# Designing a minibinder for a bacterial glycosyltransferase

The target is a bacterial glycosyltransferase family 4 protein.

Target sequence: MTAVLATHGLTPGYVLFVGTLEPRKNVPGLLRAYRLVRDRGVTEEPLVLVGGKGWLYQDVFEQTDRLGLREHVRFLHGVEDAALPALYNGAGVLVIPSFYEGFGLTALEAMACGTPVIAAQRASLPEVVGEAGLLVDPDDPQAIADAMARVLNDRVLHSAMRVSGLAQAARFTWEQTARTTLAVYRAVLGSA

Starting binder sequence: SEETEKMRKTFKKALEVFKKAFKKMDPNDPEAQEFKKLKLDKMKSILKEDFGLEMTEEEEKVFQ

In silico complex, binder last:
Amino acid sequence: MTAVLATHGLTPGYVLFVGTLEPRKNVPGLLRAYRLVRDRGVTEEPLVLVGGKGWLYQDVFEQTDRLGLREHVRFLHGVEDAALPALYNGAGVLVIPSFYEGFGLTALEAMACGTPVIAAQRASLPEVVGEAGLLVDPDDPQAIADAMARVLNDRVLHSAMRVSGLAQAARFTWEQTARTTLAVYRAVLGSA
Amino acid sequence: SEETEKMRKTFKKALEVFKKAFKKMDPNDPEAQEFKKLKLDKMKSILKEDFGLEMTEEEEKVFQ
């Protein structure tokens, strides 16, 4: 466990979301999917939401309570950019359930850190993720849950997504990918 | 085993993508070289930790 994960009380294997809590990010859909995954007994890992509060924060917090997920969802605010690579690397999967995205930089960053990605089939995400991740309909929490269950339960798929993601990320500028990877290396080794 | 063969096939495809992506890398840029080493080491680690497999000499030649 890296020092960054310990600082936030985390152990590897969690489900990760990174972004400001805005309606376009579809965190409510992710919460419904996570409820389904927990109902199936797929994982005991927390859902970690990293990012700024945004205007949807209160609604997300209330929905978390209504779904009975308060003890299983972690909100991390004010996380420095330097800590993000370690958080990506420690995740069992990153989920980008967005209705709308620009380039999809979080997908690239997660893949560069060796983290499996489930992404909405929207905007540029299919092109960025390629065949290295799973693409889902963001309007379908069941599809999101099914993808999470596959990634978390299938060891061969999980490892294949990590390897394929590392390679897919390398298709973009090596400088951007290298800086993300070096940051993870430094964080994991405690700046050795 | 069937798992082992599937993972090695995926690994070989990933190595070819790596080689293509790194063709234009400046060999004298220490960050570029460190990045190449780290990505290769990570792939080796996944192969060994998850399947108990060592990278073969043939696979290593992809980076040479």

Every structure here is a computed model of binder and target, and every binding outcome is a prediction drawn from those models, not a measurement.

1. Does F35Y/K39L, in the binder's second helix, render it less effective at binding the target? No, it is predicted to be more effective. The starting binder has no reliable placement, whereas now its Tyr35 grazes target Ala170 and Leu182, and its Leu39 brushes target Leu166. Trading a charge for a hydrocarbon plausibly suits these nonpolar neighbors, though this step cannot separate the two changes. The variant becomes the incumbent, the best design so far and the one on which changes are made.

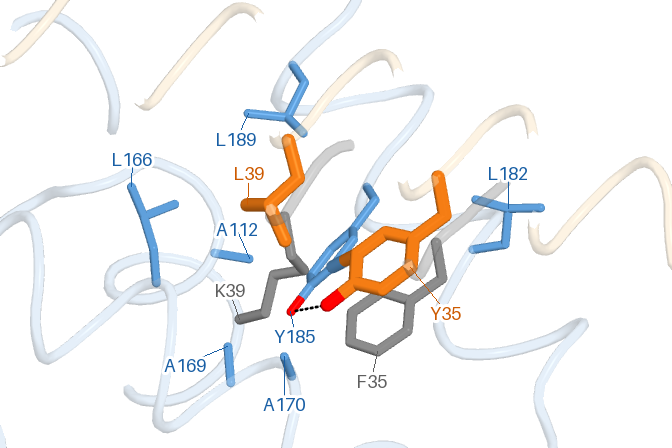
F35Y/K39L is shown with old side chains in gray, new ones in orange and target residues in blue, including Leu166, Ala170 and Leu182. Each close-up shows one of several predicted models, with close polar atoms joined by dashes; only those that persist from model to model count as bonds in the text.

2. Say we engineer L38M into the second helix: gain, loss, or no real change in predicted binding? Gain. Binder Leu38 has no consistent partner, but Met38 rests against target Leu189, perhaps because its longer, flexible side chain reaches farther. Binder Thr10 loses contact with target Val163, yet Met38 carries forward.

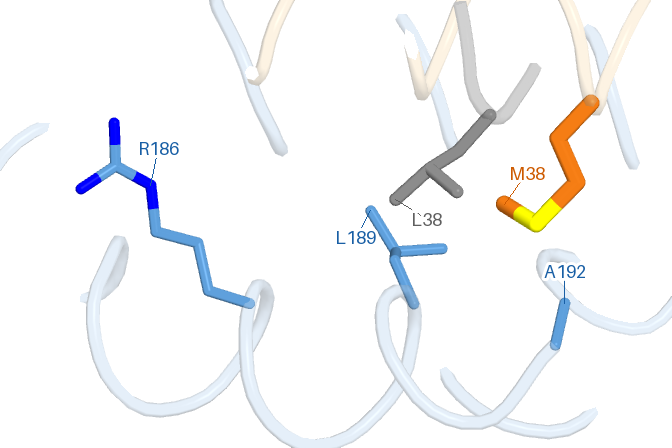
L38M is shown with target Arg186, Leu189 and Ala192.

3. How does M7F, in the first helix, compare with the incumbent in predicted affinity? It outperforms it. Binder Phe7 covers target Ser159, Ala160 and Val163 just as Met7 does, and binder Phe11 now also meets Val163. With its partners unchanged, the likely advantage is a broad, rigid ring that fits these small residues more snugly. Phe7 stays.

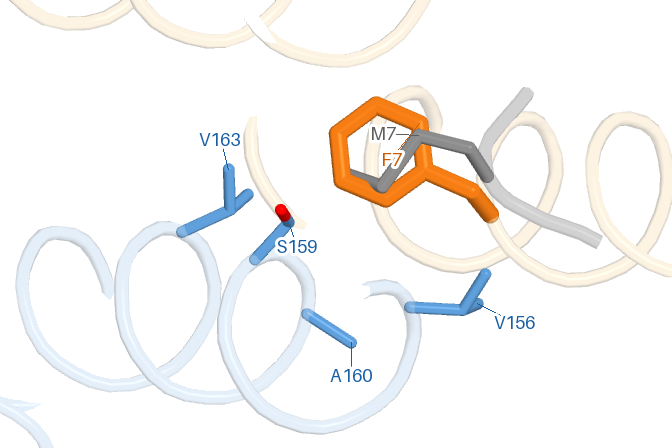
M7F is shown with target Val156, Ser159, Ala160 and Val163.

4. Does F18S/F51Y weaken predicted binding? Yes, greatly. In the first helix, binder Phe18 spans target Leu166, Ala167 and Ala170, while the small, polar Ser18 only skims Ala167. Either ring at binder position 51, in the second helix, meets target Ser159, though neighboring Asp50 loses its contact there. Uncovering a nonpolar patch is a plausible cost, but neither change is tested alone. Both are dropped.

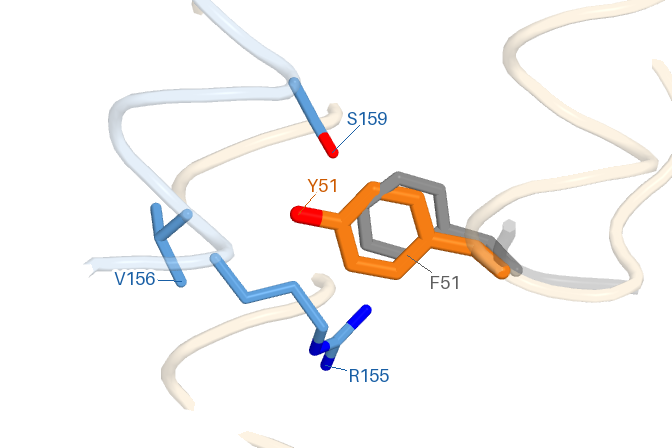
F51Y is shown with target Arg155, Val156 and Ser159, the old binder overlaid on the new pose.

5. Suppose we put A14L/F18I into the first helix: gain, loss, or no real change? A large predicted loss. In the incumbent, Ala14 sits lightly by target Val163 and Ala167, next to the patch that Phe18 covers; the variant cannot be placed with confidence. Leucine may crowd a tight spot, or branched isoleucine may be a poor substitute for a flat ring. The incumbent stands.

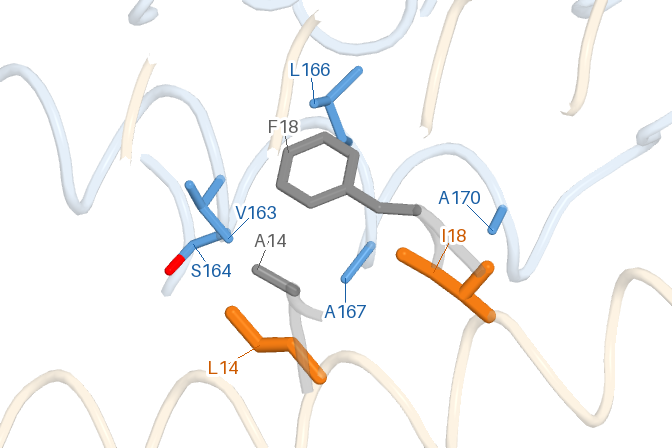
A14L/F18I is shown with target Val163, Leu166, Ala167 and Ala170.

6. Where does A14P/F51Y stand against the incumbent in modeled affinity? It falls far short. Binder Pro14 presses against target Val163 and Ser164, where Ala14 makes only light contact, and Tyr51 keeps the contact of Phe51 with target Ser159. Binder Glu31 gains a salt bridge to target Arg179, while binder Asp50 leaves Ser159. Proline lacks the backbone hydrogen that helices use for bonding, so it may distort the first helix, but F51Y could also be responsible. Neither is kept.

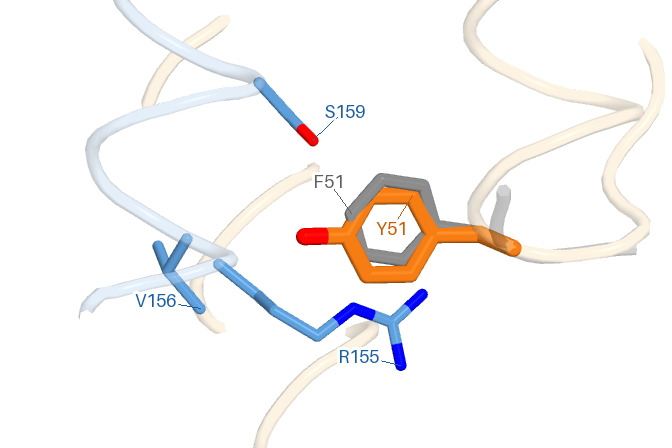
F51Y appears beside target Arg155, Val156 and Ser159, with the old binder laid onto the new pose.

7. Does K42Q, in the second helix, make the binder less effective? Yes, predicted binding weakens. Binder Lys42 hydrogen-bonds to target Asn89 and the backbone of Cys113, while lying against Cys113 and Leu166. Gln42 retains only the Leu166 contact, suggesting that lysine's reach and charged tip matter here. New contacts from binder Ala32 to target Trp174 and binder Met38 to target Tyr185 do not compensate, so Lys42 stays.

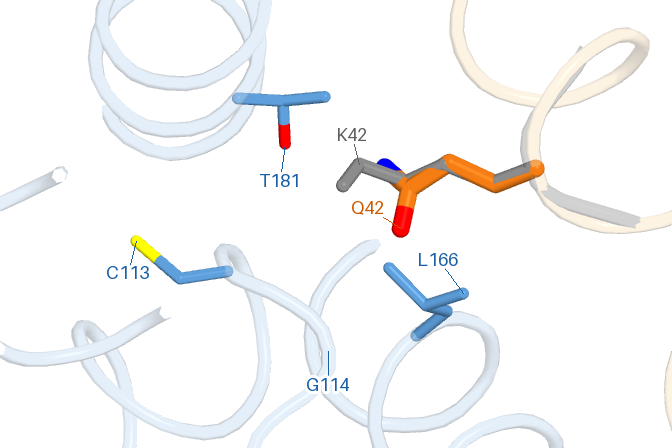
K42Q is shown with target Cys113, Gly114, Leu166 and Thr181, the old binder overlaid on the new pose.

8. Say we introduce T10F/M38Y: does predicted binding rise, fall or hold steady? It rises. In the first helix, binder Phe10 meets target Ala160, as Thr10 does. In the second, Met38 only grazes target Ala112, whereas Tyr38 hydrogen-bonds to its backbone and leans on target Thr181 and Tyr185. A ring tipped with a hydroxyl seems suited to this mixed surface. Among other shifts, binder Glu3 gains a salt bridge to target Arg155, so the credit is uncertain. Both changes carry forward.

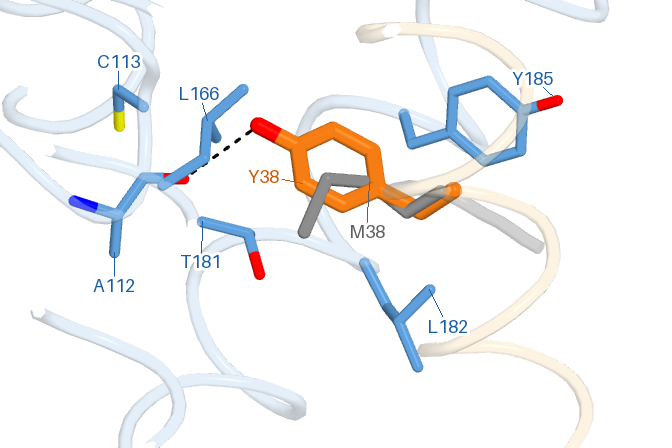
M38Y is shown with target Ala112, Thr181 and Tyr185, the old binder superposed on the new pose.

9. How does D41F/I46W, in the second helix, compare in predicted affinity? It falls far below the incumbent. Binder Asp41 only brushes target Tyr185, but Ile46 nestles against target Arg162 and Val163. With both large rings present, the model finds no dependable binding arrangement. Tryptophan may be too bulky at position 46, though there are no new contacts to confirm that. Both changes are discarded.

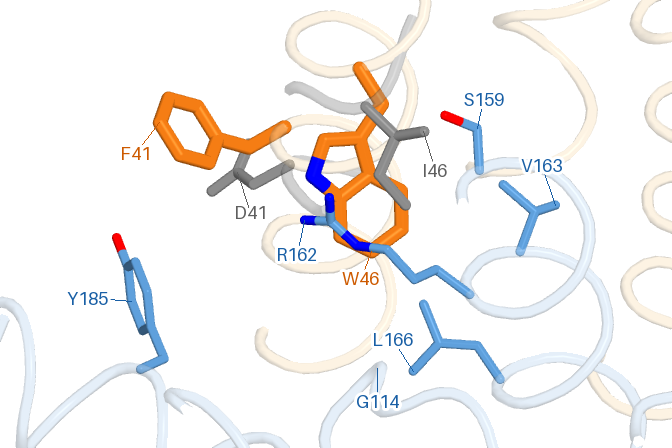
D41F/I46W is shown with target Arg162, Val163, Leu166 and Tyr185.

10. Does E3A, early in the first helix, reduce predicted binding? Yes, it does. Binder Glu3 forms a salt bridge with target Arg155 and lies along Val156, while Ala3 keeps just a faint touch on Val156. The loss probably reflects both the missing charge and the shorter reach. Glu3 remains.

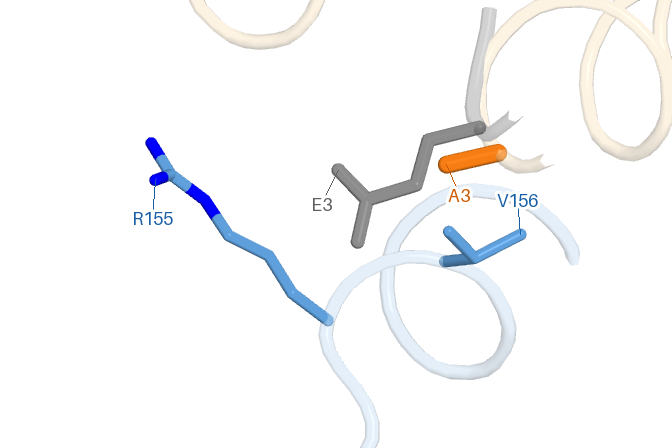
E3A is shown with target Arg155 and Val156.

11. Suppose we build E34Q/E49D into the second helix: gain, loss, or no real change? A predicted gain. Binder Glu34 contacts target Leu182 and pairs with Arg186, whereas Gln34 rests on Leu189. Neither residue at binder position 49 has a lasting target contact. Elsewhere, binder Lys13 gains a salt bridge to target Glu131, binder Tyr38 trades target Thr181 and Tyr185 for Val188, and binder Tyr35 leaves target Ala178. The binder seems to resettle, and the contacts do not clearly explain the benefit. Both changes join the incumbent.

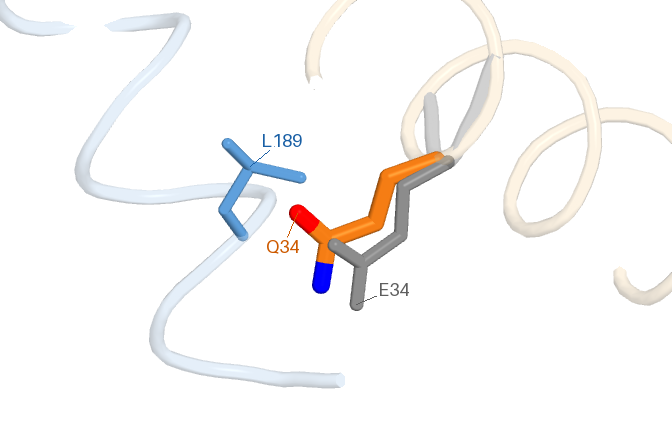
E34Q is shown with target Leu189, the old binder overlaid on the new pose.

12. How does F7L/K13I, in the first helix, measure up in computed affinity? It falls short. Binder Leu7 keeps target Ser159 but gives up the hold of Phe7 on Ala160 and Val163, and uncharged Ile13 cannot replace the Lys13 salt bridge to target Glu131. Binder Asp50 also loses a hydrogen bond to Ser159, although binder Phe11 picks up Val163. Reduced coverage, lost charge pairing or both could be at fault. Phe7 and Lys13 stay.

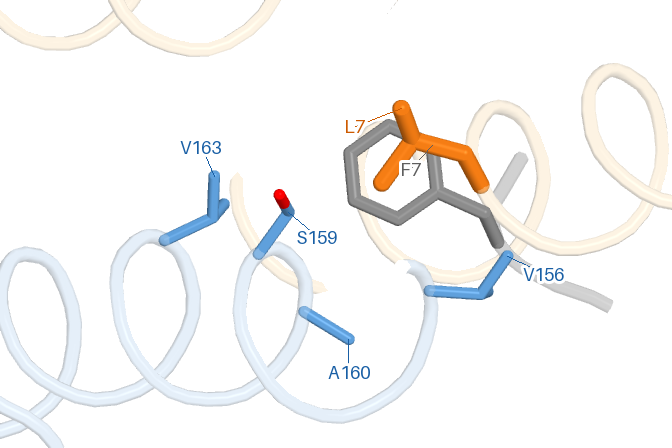
F7L is shown with target Val156, Ser159, Ala160 and Val163.

13. Does I46Y, in the second helix, leave the binder less effective? Yes, predicted binding is much weaker. Binder Tyr46 keeps the contacts of Ile46 with target Arg162 and Val163 and adds Leu166, but binder Lys42 loses its hydrogen bond to the backbone of target Cys113. The larger ring may displace that lysine, one helical turn away, a crowding effect that would also fit step 9. Ile46 is retained.

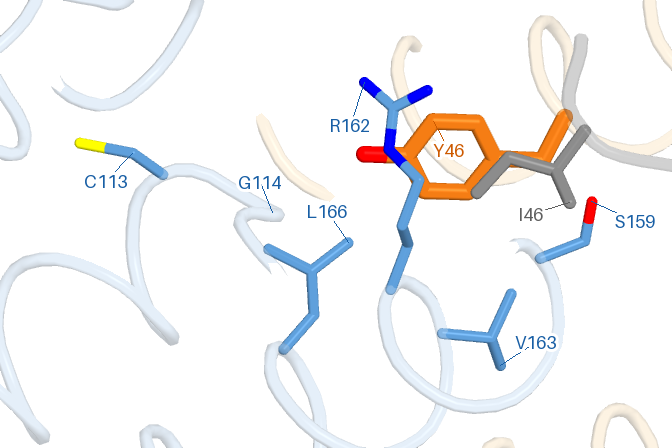
I46Y is shown with target Cys113, Arg162, Val163 and Leu166.

14. Say we make F7Y/M43D, one change in each helix: gain, loss, or no real change? A large predicted loss. Binder Phe7 and Met43 both lie against target Val163, and the variant has no trustworthy placement. Burying a charged aspartate beside valine is likely costly, and the tyrosine hydroxyl may lack a partner, but the effects cannot be separated. The incumbent is unchanged.

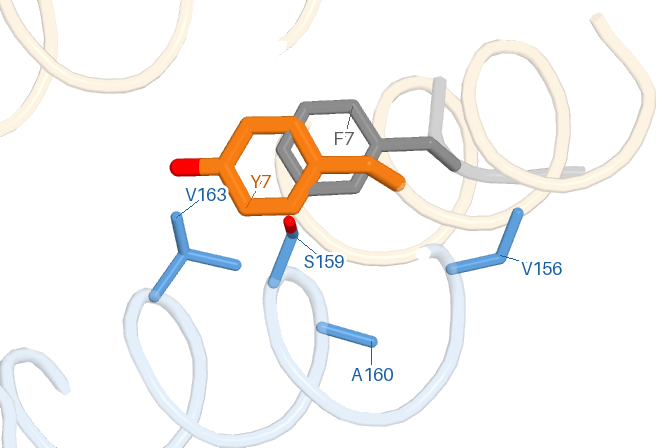
F7Y is shown with target Val156, Ser159, Ala160 and Val163, the variant laid onto the earlier design's pose.

15. How does M25K/Y35F compare with the incumbent in expected affinity? It trails by a wide margin. In the binder's loop, Met25 rests on target Trp174, while Lys25 instead hydrogen-bonds to the backbone of target Ala170. In the second helix, Tyr35 reaches target Ala170, Thr173, Trp174, Tyr185 and Val188, but Phe35 keeps only Trp174. Binder Val17, Phe18 and Gln34 also shed contacts, despite gains elsewhere. Either the hydroxyl or the methionine may help seat this end of the binder. Both changes are rejected.

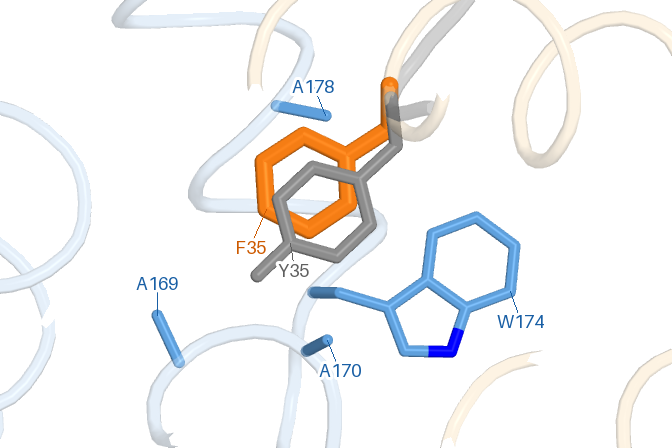
Y35F is shown with target Ala169, Ala170, Trp174 and Ala178, the old binder overlaid on the new pose.

16. Does L39K, restoring a starting residue in the second helix, weaken predicted binding? Yes. Binder Lys39 meets target Leu166, as Leu39 does, and hydrogen-bonds to the backbone of target Ala112, but binder Tyr38 loses its own bond there. The variant appears to swap one bond for another while bringing a charge near a nonpolar surface. A new contact between binder Glu31 and target Trp174 does not make up for it, and Leu39 stays.

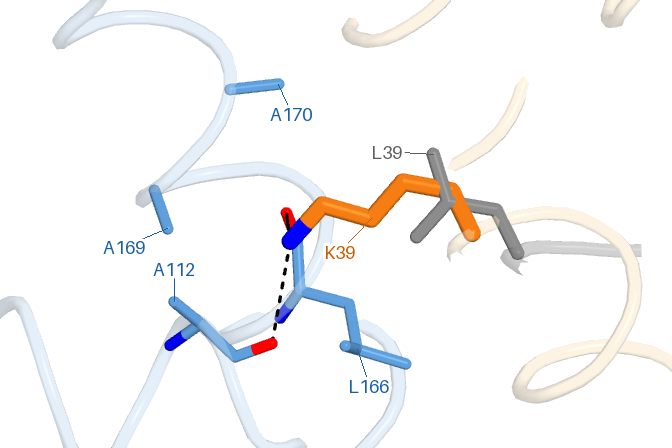
L39K is shown with target Ala112, Leu166, Ala169 and Ala170.

The best design overall is the incumbent from step 11, carrying M7F/T10F/E34Q/F35Y/L38Y/K39L/E49D. It is predicted to bind far better than the starting binder, and its interface is modeled with confidence.

Final binder sequence: SEETEKFRKFFKKALEVFKKAFKKMDPNDPEAQQYKKYLLDKMKSILKDDFGLEMTEEEEKVFQ

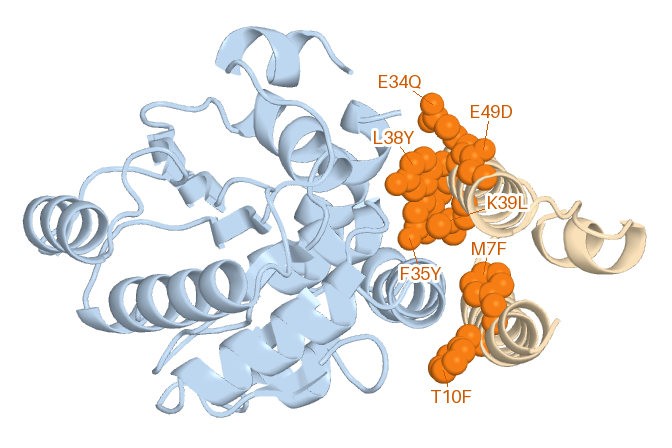
The whole final complex is shown with the target in pale blue, the binder in pale orange and side chains that differ from the start as orange spheres.

For this target, the predictions favor nonpolar side chains covering its helical face from Ser159 to Ala170. On the binder, that means phenylalanine at position 7, leucine at 39 and compact isoleucine at 46. Binder Phe18, Met43 and a small Ala14 also appear suited to this face, as do Met25 and Tyr35 around target Trp174, although their evidence comes from paired changes.

Around that core, the predictions favor well-placed polar groups: binder Glu3 for target Arg155, and binder Lys42 for target Asn89 and the Cys113 backbone. Less directly, they support binder Tyr38 at the backbone of target Ala112 and binder Lys13 opposite target Glu131.

They disfavor a bulky ring at binder position 46, lysine at 39, and shorter, uncharged replacements at 3 and 42. Paired changes also cast doubt on proline or leucine at 14, aspartate at 43, tyrosine at 51, and removing the ring at 18 or the hydroxyl at 35. Above all, the predictions warn against adding a contact at the expense of a neighbor's hydrogen bond to the target backbone.